User: The target comes from a Panicoideae protein containing a replication protein A 70 kDa subunit B/D first OB-fold domain. Where does this 63-residue minibinder sit on it?

Target: MGDILIPSLMVGDCSHSLCVRASRLWEFLDPQDDSRLLHTDLVLLDEEGNSIHAQIYPPLCQQFSALLDEGAVYNLKYFLVRKANRFYKPVENCNMISFTKWTTVEVVLQIPPAFPVCTYNLTPIEQLQARVDYNEYFTDVVGVVSVISHVSSLRTRGRQAEVMKRTVTISNARYHLHSYPAIHSCWVPHTRM

Starting binder: MAERFAVVTLGPYNPDFPPPADVNADRLRIEFIEAAGVLTTSVFDADDRLLSEERARTENLRR

This is the structural model for those sequences.
Amino acid sequence: MGDILIPSLMVGDCSHSLCVRASRLWEFLDPQDDSRLLHTDLVLLDEEGNSIHAQIYPPLCQQFSALLDEGAVYNLKYFLVRKANRFYKPVENCNMISFTKWTTVEVVLQIPPAFPVCTYNLTPIEQLQARVDYNEYFTDVVGVVSVISHVSSLRTRGRQAEVMKRTVTISNARYHLHSYPAIHSCWVPHTRM
Amino acid sequence: MAERFAVVTLGPYNPDFPPPADVNADRLRIEFIEAAGVLTTSVFDADDRLLSEERARTENLRR
Repeated sequence: MGDILIPSLMVGDCSHSLCVRASRLWEFLDPQDDSRLLHTDLVLLDEEGNSIHAQIYPPLCQQFSALLDEGAVYNLKYFLVRKANRFYKPVENCNMISFTKWTTVEVVLQIPPAFPVCTYNLTPIEQLQARVDYNEYFTDVVGVVSVISHVSSLRTRGRQAEVMKRTVTISNARYHLHSYPAIHSCWVPHTRM
Repeated sequence: MAERFAVVTLGPYNPDFPPPADVNADRLRIEFIEAAGVLTTSVFDADDRLLSEERARTENLRR
């Protein structure tokens, strides 16, 4: 495994080996220009379930995105530990990781069974109002899928648009949870994509 | 797909798109709109207030 766990990382560290699952992986595009990728982001989990935010900046995004699959486990080396950003903090860790041009990503094929898969901070949909006052972290809301529309083509005037739309509705699952089977397959339309 | 649970992640605070002061959480509506190789995912509350919006290039999706 790696030689260190997430809580032991210190700002300025760049020589440690870290074994982590890429629990969440997403891109952040320029709000004003969908063709411009600003950075790629990850939430990393270690074998004890500690988490840390990681970012990859251009021009490194494509090379590392080609190596990283969400849910896979990697040994990371030669990354930089820095203070977490003041905004867009997916996790509570005060530190974060920056990938560098020297960062190596090596897939781990023999994963201990106890290695955490993901750690959602699940909020029942009825408690979402209380989370409105949070302003720094992801909120993971769980509910029952009640509607899934067909994919439809949107007709935009003056365009040869291939604009495809699908709508999913989720609702309170309280009355369904007493007989709830274990579900490990979650469909996640999330901001981390 | 039917009778599935879903986890919807609402993004952290974005000063350009502050969350609404009030949220109607009776249900959430998630819209997926794909155009020009970009998937836009938007989450609305029961009163159609926008809670979160995310964009991703579809070549990187695992759907």

Model: Binder strand 1 pairs with the target's backbone along T139 to V145, and strand 2 along target M164 to I170. All structures and binding outcomes here are computational estimates, not measurements.

User: With the start as the working design, what do E31A and R63K do?

Model: They are expected to reduce affinity. Alanine cannot keep strand 2's salt bridge from E31 to target K165, while the binder's terminal R63 has no steady partner to lose. The variant cannot be placed reliably, so its contacts are unknown.

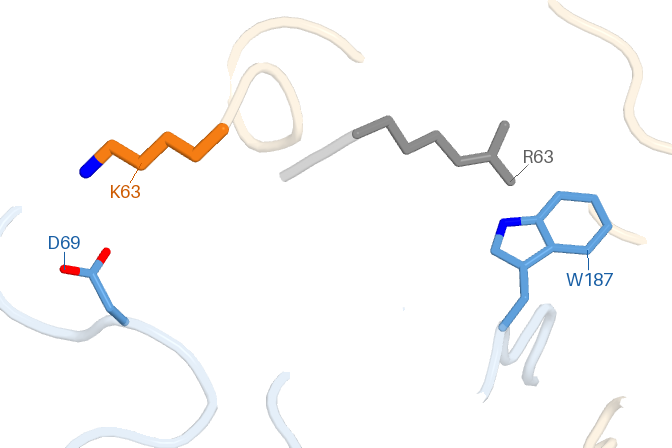
R63K, overlaid on the earlier pose near target D69 and W187, with the old side chain gray, the new one orange and target residues blue. The close-ups each come from a single predicted structure, whose polar contacts are dashed; only those that persist from model to model count as bonds in the text.

User: What about E31R with R57G?

Model: The predicted effect is negative. Arginine puts a like charge by target K165, and glycine may loosen strand 4, where R57's backbone hydrogen-bonds to target E27. Without a dependable pose, both explanations remain inferences.

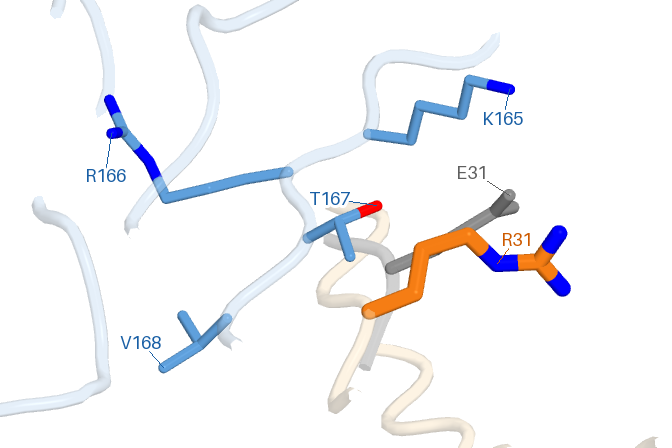
E31R beside target K165, R166 and T167.

User: And R27H with I33F?

Model: This trial is predicted to be neutral, so neither edit is kept. On strand 2, histidine retains arginine's contact with target T169 but loses target S171. Phenylalanine keeps isoleucine's contact with target K165 and also reaches target V163.

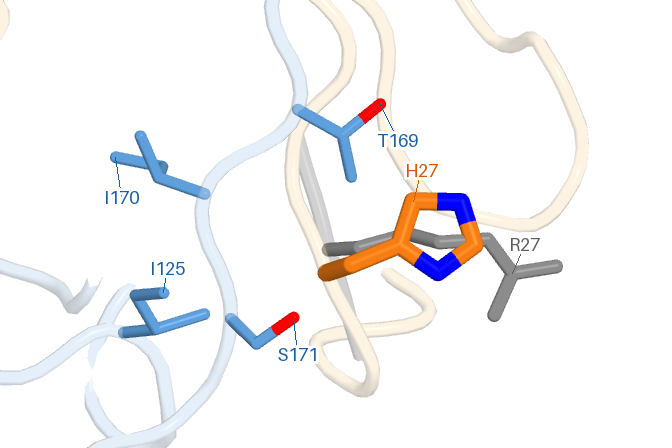
R27H near target T169 and S171.

User: How do V7P and R55K fare?

Model: They are predicted to be deleterious, and no trustworthy pose emerges. V7 lies against target Y120, L122 and V142, and proline, lacking a backbone NH, suits such a strand poorly. On strand 4, lysine may not reproduce R55's hydrogen bonds to the target's L29 and D30 backbone.

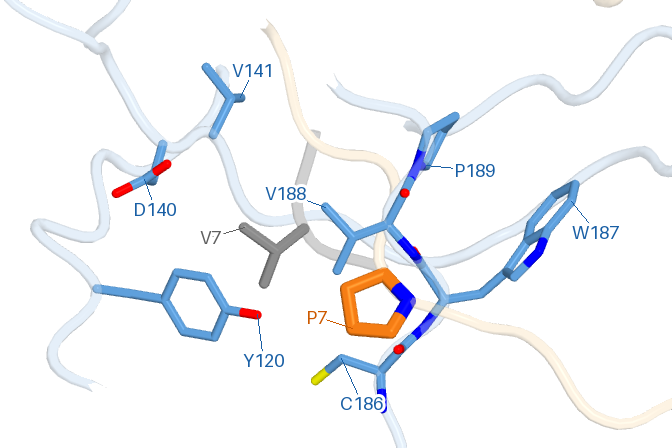
V7P, overlaid on the earlier pose near target Y120, D140 and C186.

User: Suppose R55K comes with G11D instead?

Model: Affinity is again expected to fall, with the placement uncertain. Aspartate adds bulk and charge where the loop glycine grazes target Y137 and F138. Lysine might also alter R55's salt bridge to target D34, but neither trial isolates that edit.

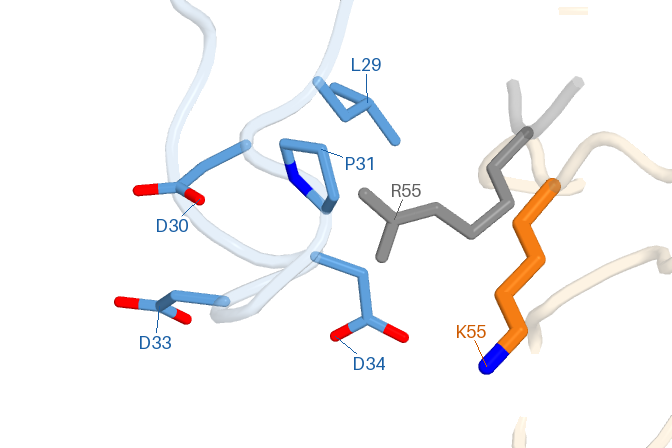
R55K near target L29, D30 and D34.

User: What happens with E31V and E34S?

Model: The predicted effect is negative, with no reliable pose. Valine removes the charge facing target K165. E34 pairs with target M164 through its backbone, which serine could in principle preserve.

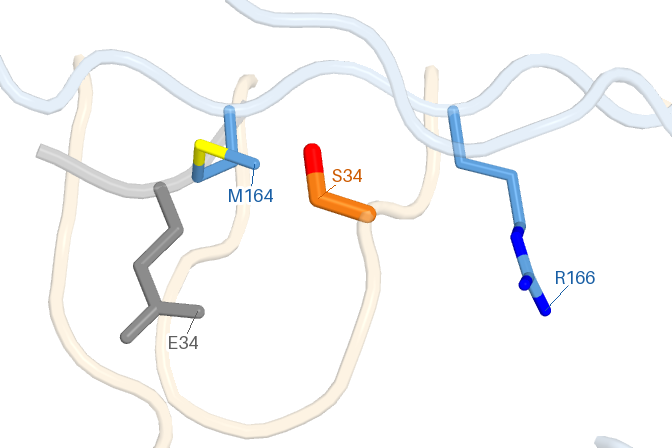
E34S, overlaid on the earlier pose beside target M164 and R166.

User: And I30V with E31A?

Model: This pair is expected to reduce affinity, and its contacts are unresolved. Valine shortens a strand 2 side chain resting on target I170, and alanine gives up the salt bridge. Every E31 replacement fares worse, suggesting its charge matters, although each has a companion edit.

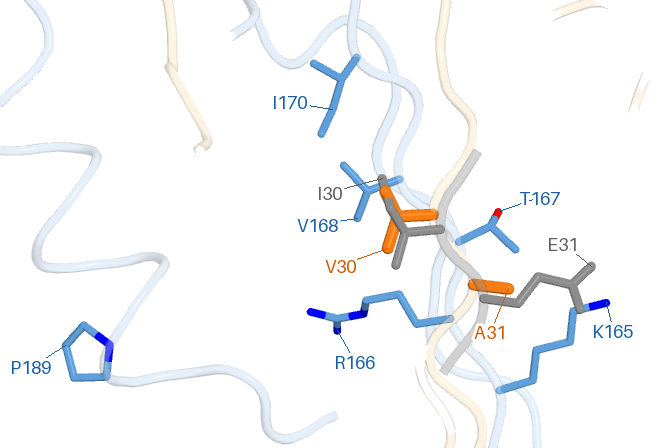
I30V and E31A along target K165, V168 and I170.

User: What do V7I and F32L do?

Model: They are expected to enhance affinity greatly, and this becomes the working design. The larger I7 keeps valine's hydrophobic neighbours, exchanges target D140 for I183, and pairs with the backbone of target W187. On strand 2, L32 retains the backbone bond to target R166 and contact with target P189, while trading target V168 for W187. A better fit around that tryptophan is plausible, but the credit cannot be divided.

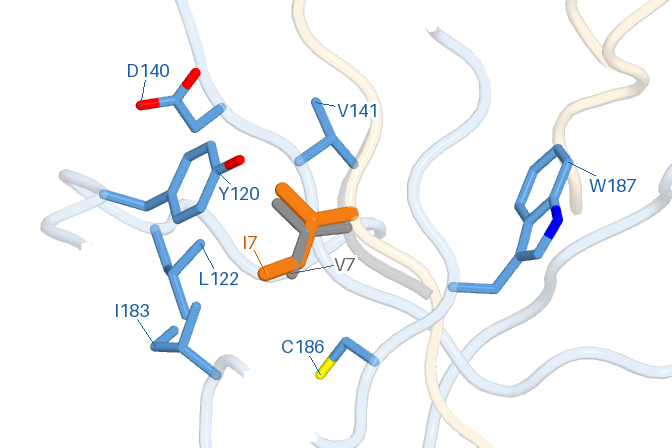
V7I among target Y120, L122, I183 and W187.

User: How about G11N and P20K?

Model: These loop edits are predicted to be beneficial, and both carry forward. N11 loses glycine's faint contact with target F138. K20 skims target V132, as proline does, and also target D133. Elsewhere, binder Y13 gains target F28 and H39, but the edited residues' own contacts don't explain the result.

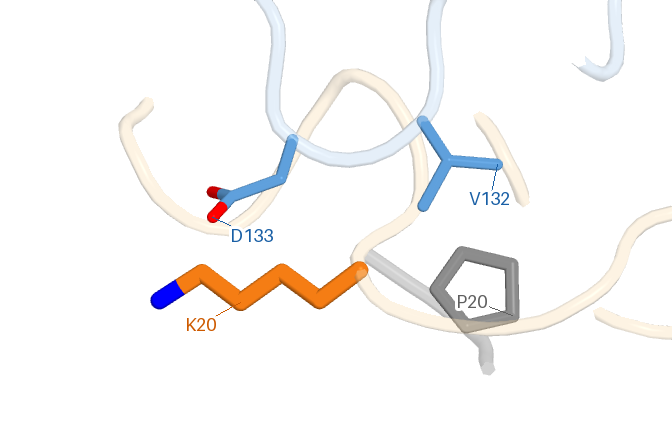
P20K near target V132 and D133.

User: What follows from K20L and R62P?

Model: The predicted effect is positive, so both join the working design. Where lysine only brushes the surface, L20 settles against target L128, R131, Y134 and T139, suggesting this patch suits a nonpolar side chain. In the tail, P62 gives up arginine's salt bridge with target D69, but touches target E70 and forms a backbone hydrogen bond with target R192. Either edit could be responsible.

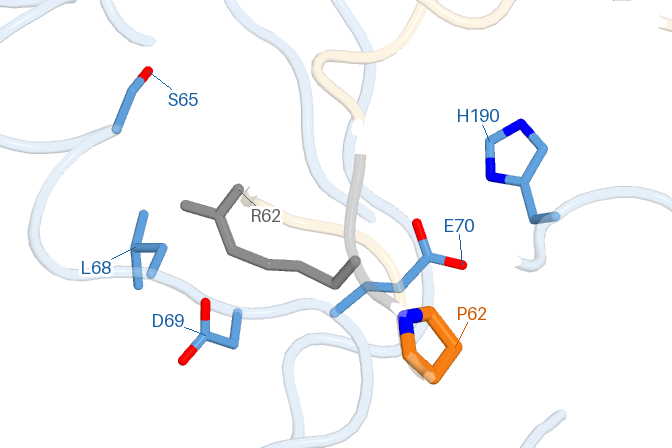
R62P near target D69, E70 and H190.

User: And L10N with V23Q?

Model: They are predicted to be strongly deleterious, leaving no credible pose. L10 on strand 1 rests against target T139 and V141, where polar asparagine probably fits badly. Loop residue V23 bonds to target Q129 through its backbone, making it a less obvious cause, though still a possible one.

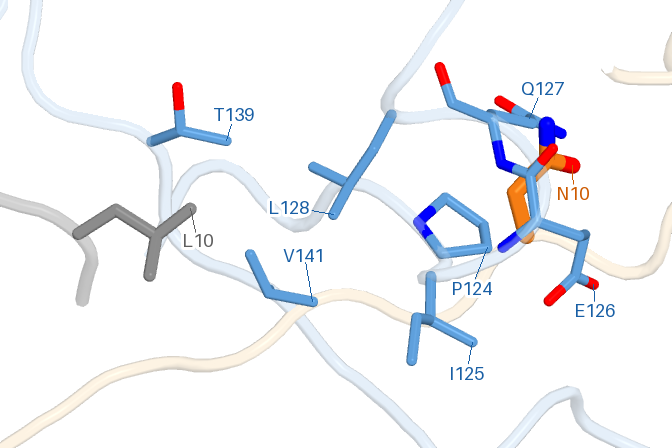
L10N, overlaid on the earlier pose near target L128, T139 and V141.

User: What about A6S and E54V?

Model: Together they are expected to reduce affinity. S6 keeps strand 1's backbone bond to target G143 but loses alanine's contact with target W187. On strand 4, V54 touches target P189 but forfeits glutamate's salt bridge to target R24, hydrogen bond to target H190 and packing against target W26. Each edit may put the wrong polarity in its place.

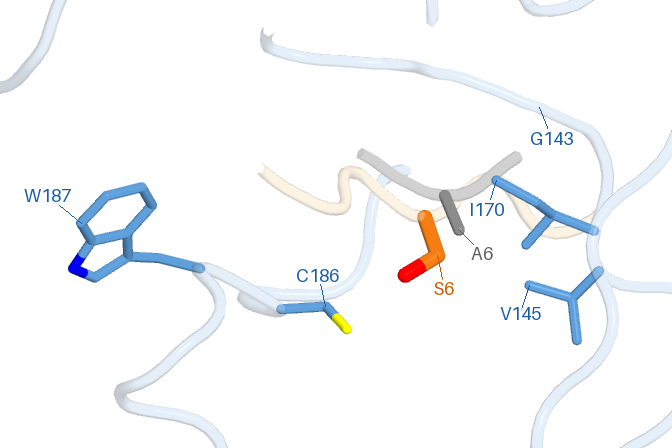
A6S beside target G143 and W187.

User: How do R4L and Y13D compare?

Model: Their predicted effect is negative. L4 stays paired with target V145 but lacks arginine's reach to target I148. In the loop, D13 lies against target Y88, whereas tyrosine meets target F28. Binder E54 also loses target W26 and H190, so the cost may be spread out.

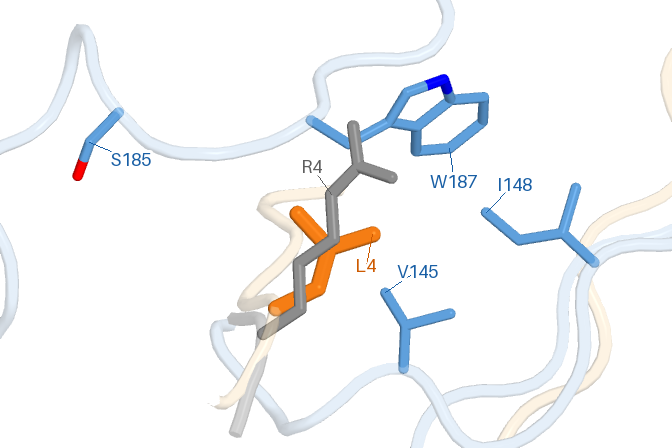
R4L near target V145 and I148.

User: And I7A with N60Y?

Model: Predicted affinity is about unchanged, and the working design stays. A7 keeps the backbone bond to target W187, but its packing shrinks to target V142. In the tail, Y60 exchanges asparagine's hydrogen bonds to the target's S65 and L68 backbone for bonding to target E27 and broader packing. The edits may offset each other, or both may matter little.

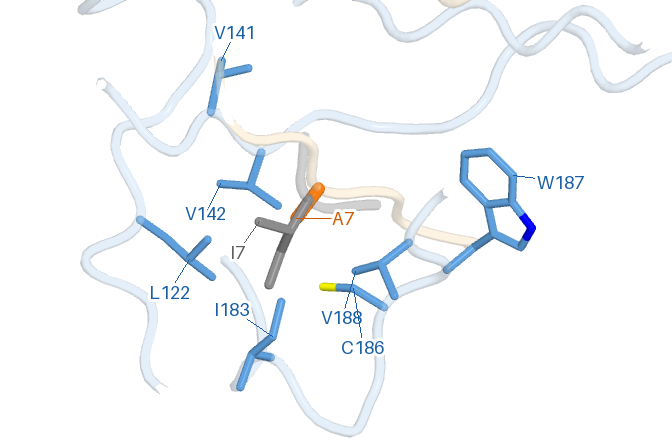
I7A among target L122, V142 and I183.

User: What do I7V and N11P do?

Model: They are expected to reduce affinity sharply. V7 keeps isoleucine's partners and adds target D140, while P11 only grazes target F138, against which N11 now rests in the working design. Neighbouring binder L10 also stops packing against target T139. Proline may distort the end of strand 1, though this trial doesn't isolate it.

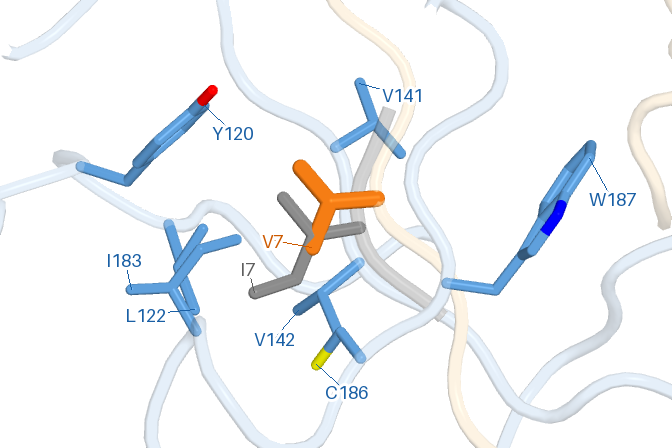
I7V among target Y120, V142 and I183.

User: Which design is best overall?

Model: The one carrying V7I, G11N, P20L, F32L and R62P, which has a confidently modelled interface and is predicted to bind far better than the start.

Its sequence: MAERFAIVTLNPYNPDFPPLADVNADRLRIELIEAAGVLTTSVFDADDRLLSEERARTENLPR

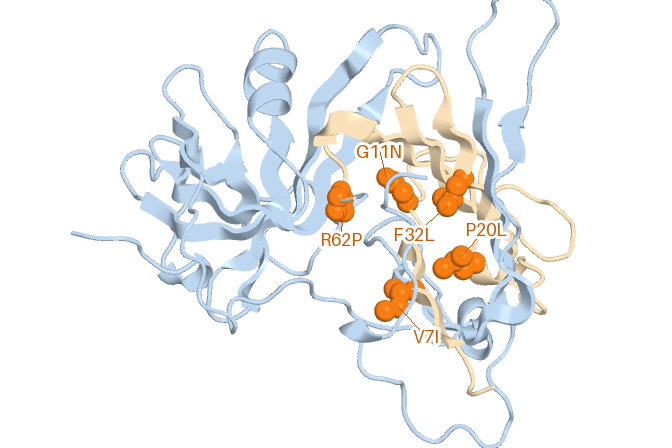
The final complex, with the target pale blue, the binder pale orange and side chains that differ from the start as orange spheres.

User: What does this target want from a binder?

Model: The predictions favor two strands paired with the target's backbone, spanning binder positions 4 to 10 and 28 to 34, with nonpolar side chains at A6, I7, L10, L28, I30 and L32. Position 7 tolerates alanine, at least alongside N60Y. Around this core, they favor leucine at 20 against target L128 and Y134, glutamates at 31 and 54 facing target K165 and R24, and a tail running past target E70 and R192.

They disfavor proline at 7 or 11, polar replacements at 6 or 10, losing either glutamate, and shortening R4 and Y13 together. Because the edits come in pairs, each single-position preference remains an inference.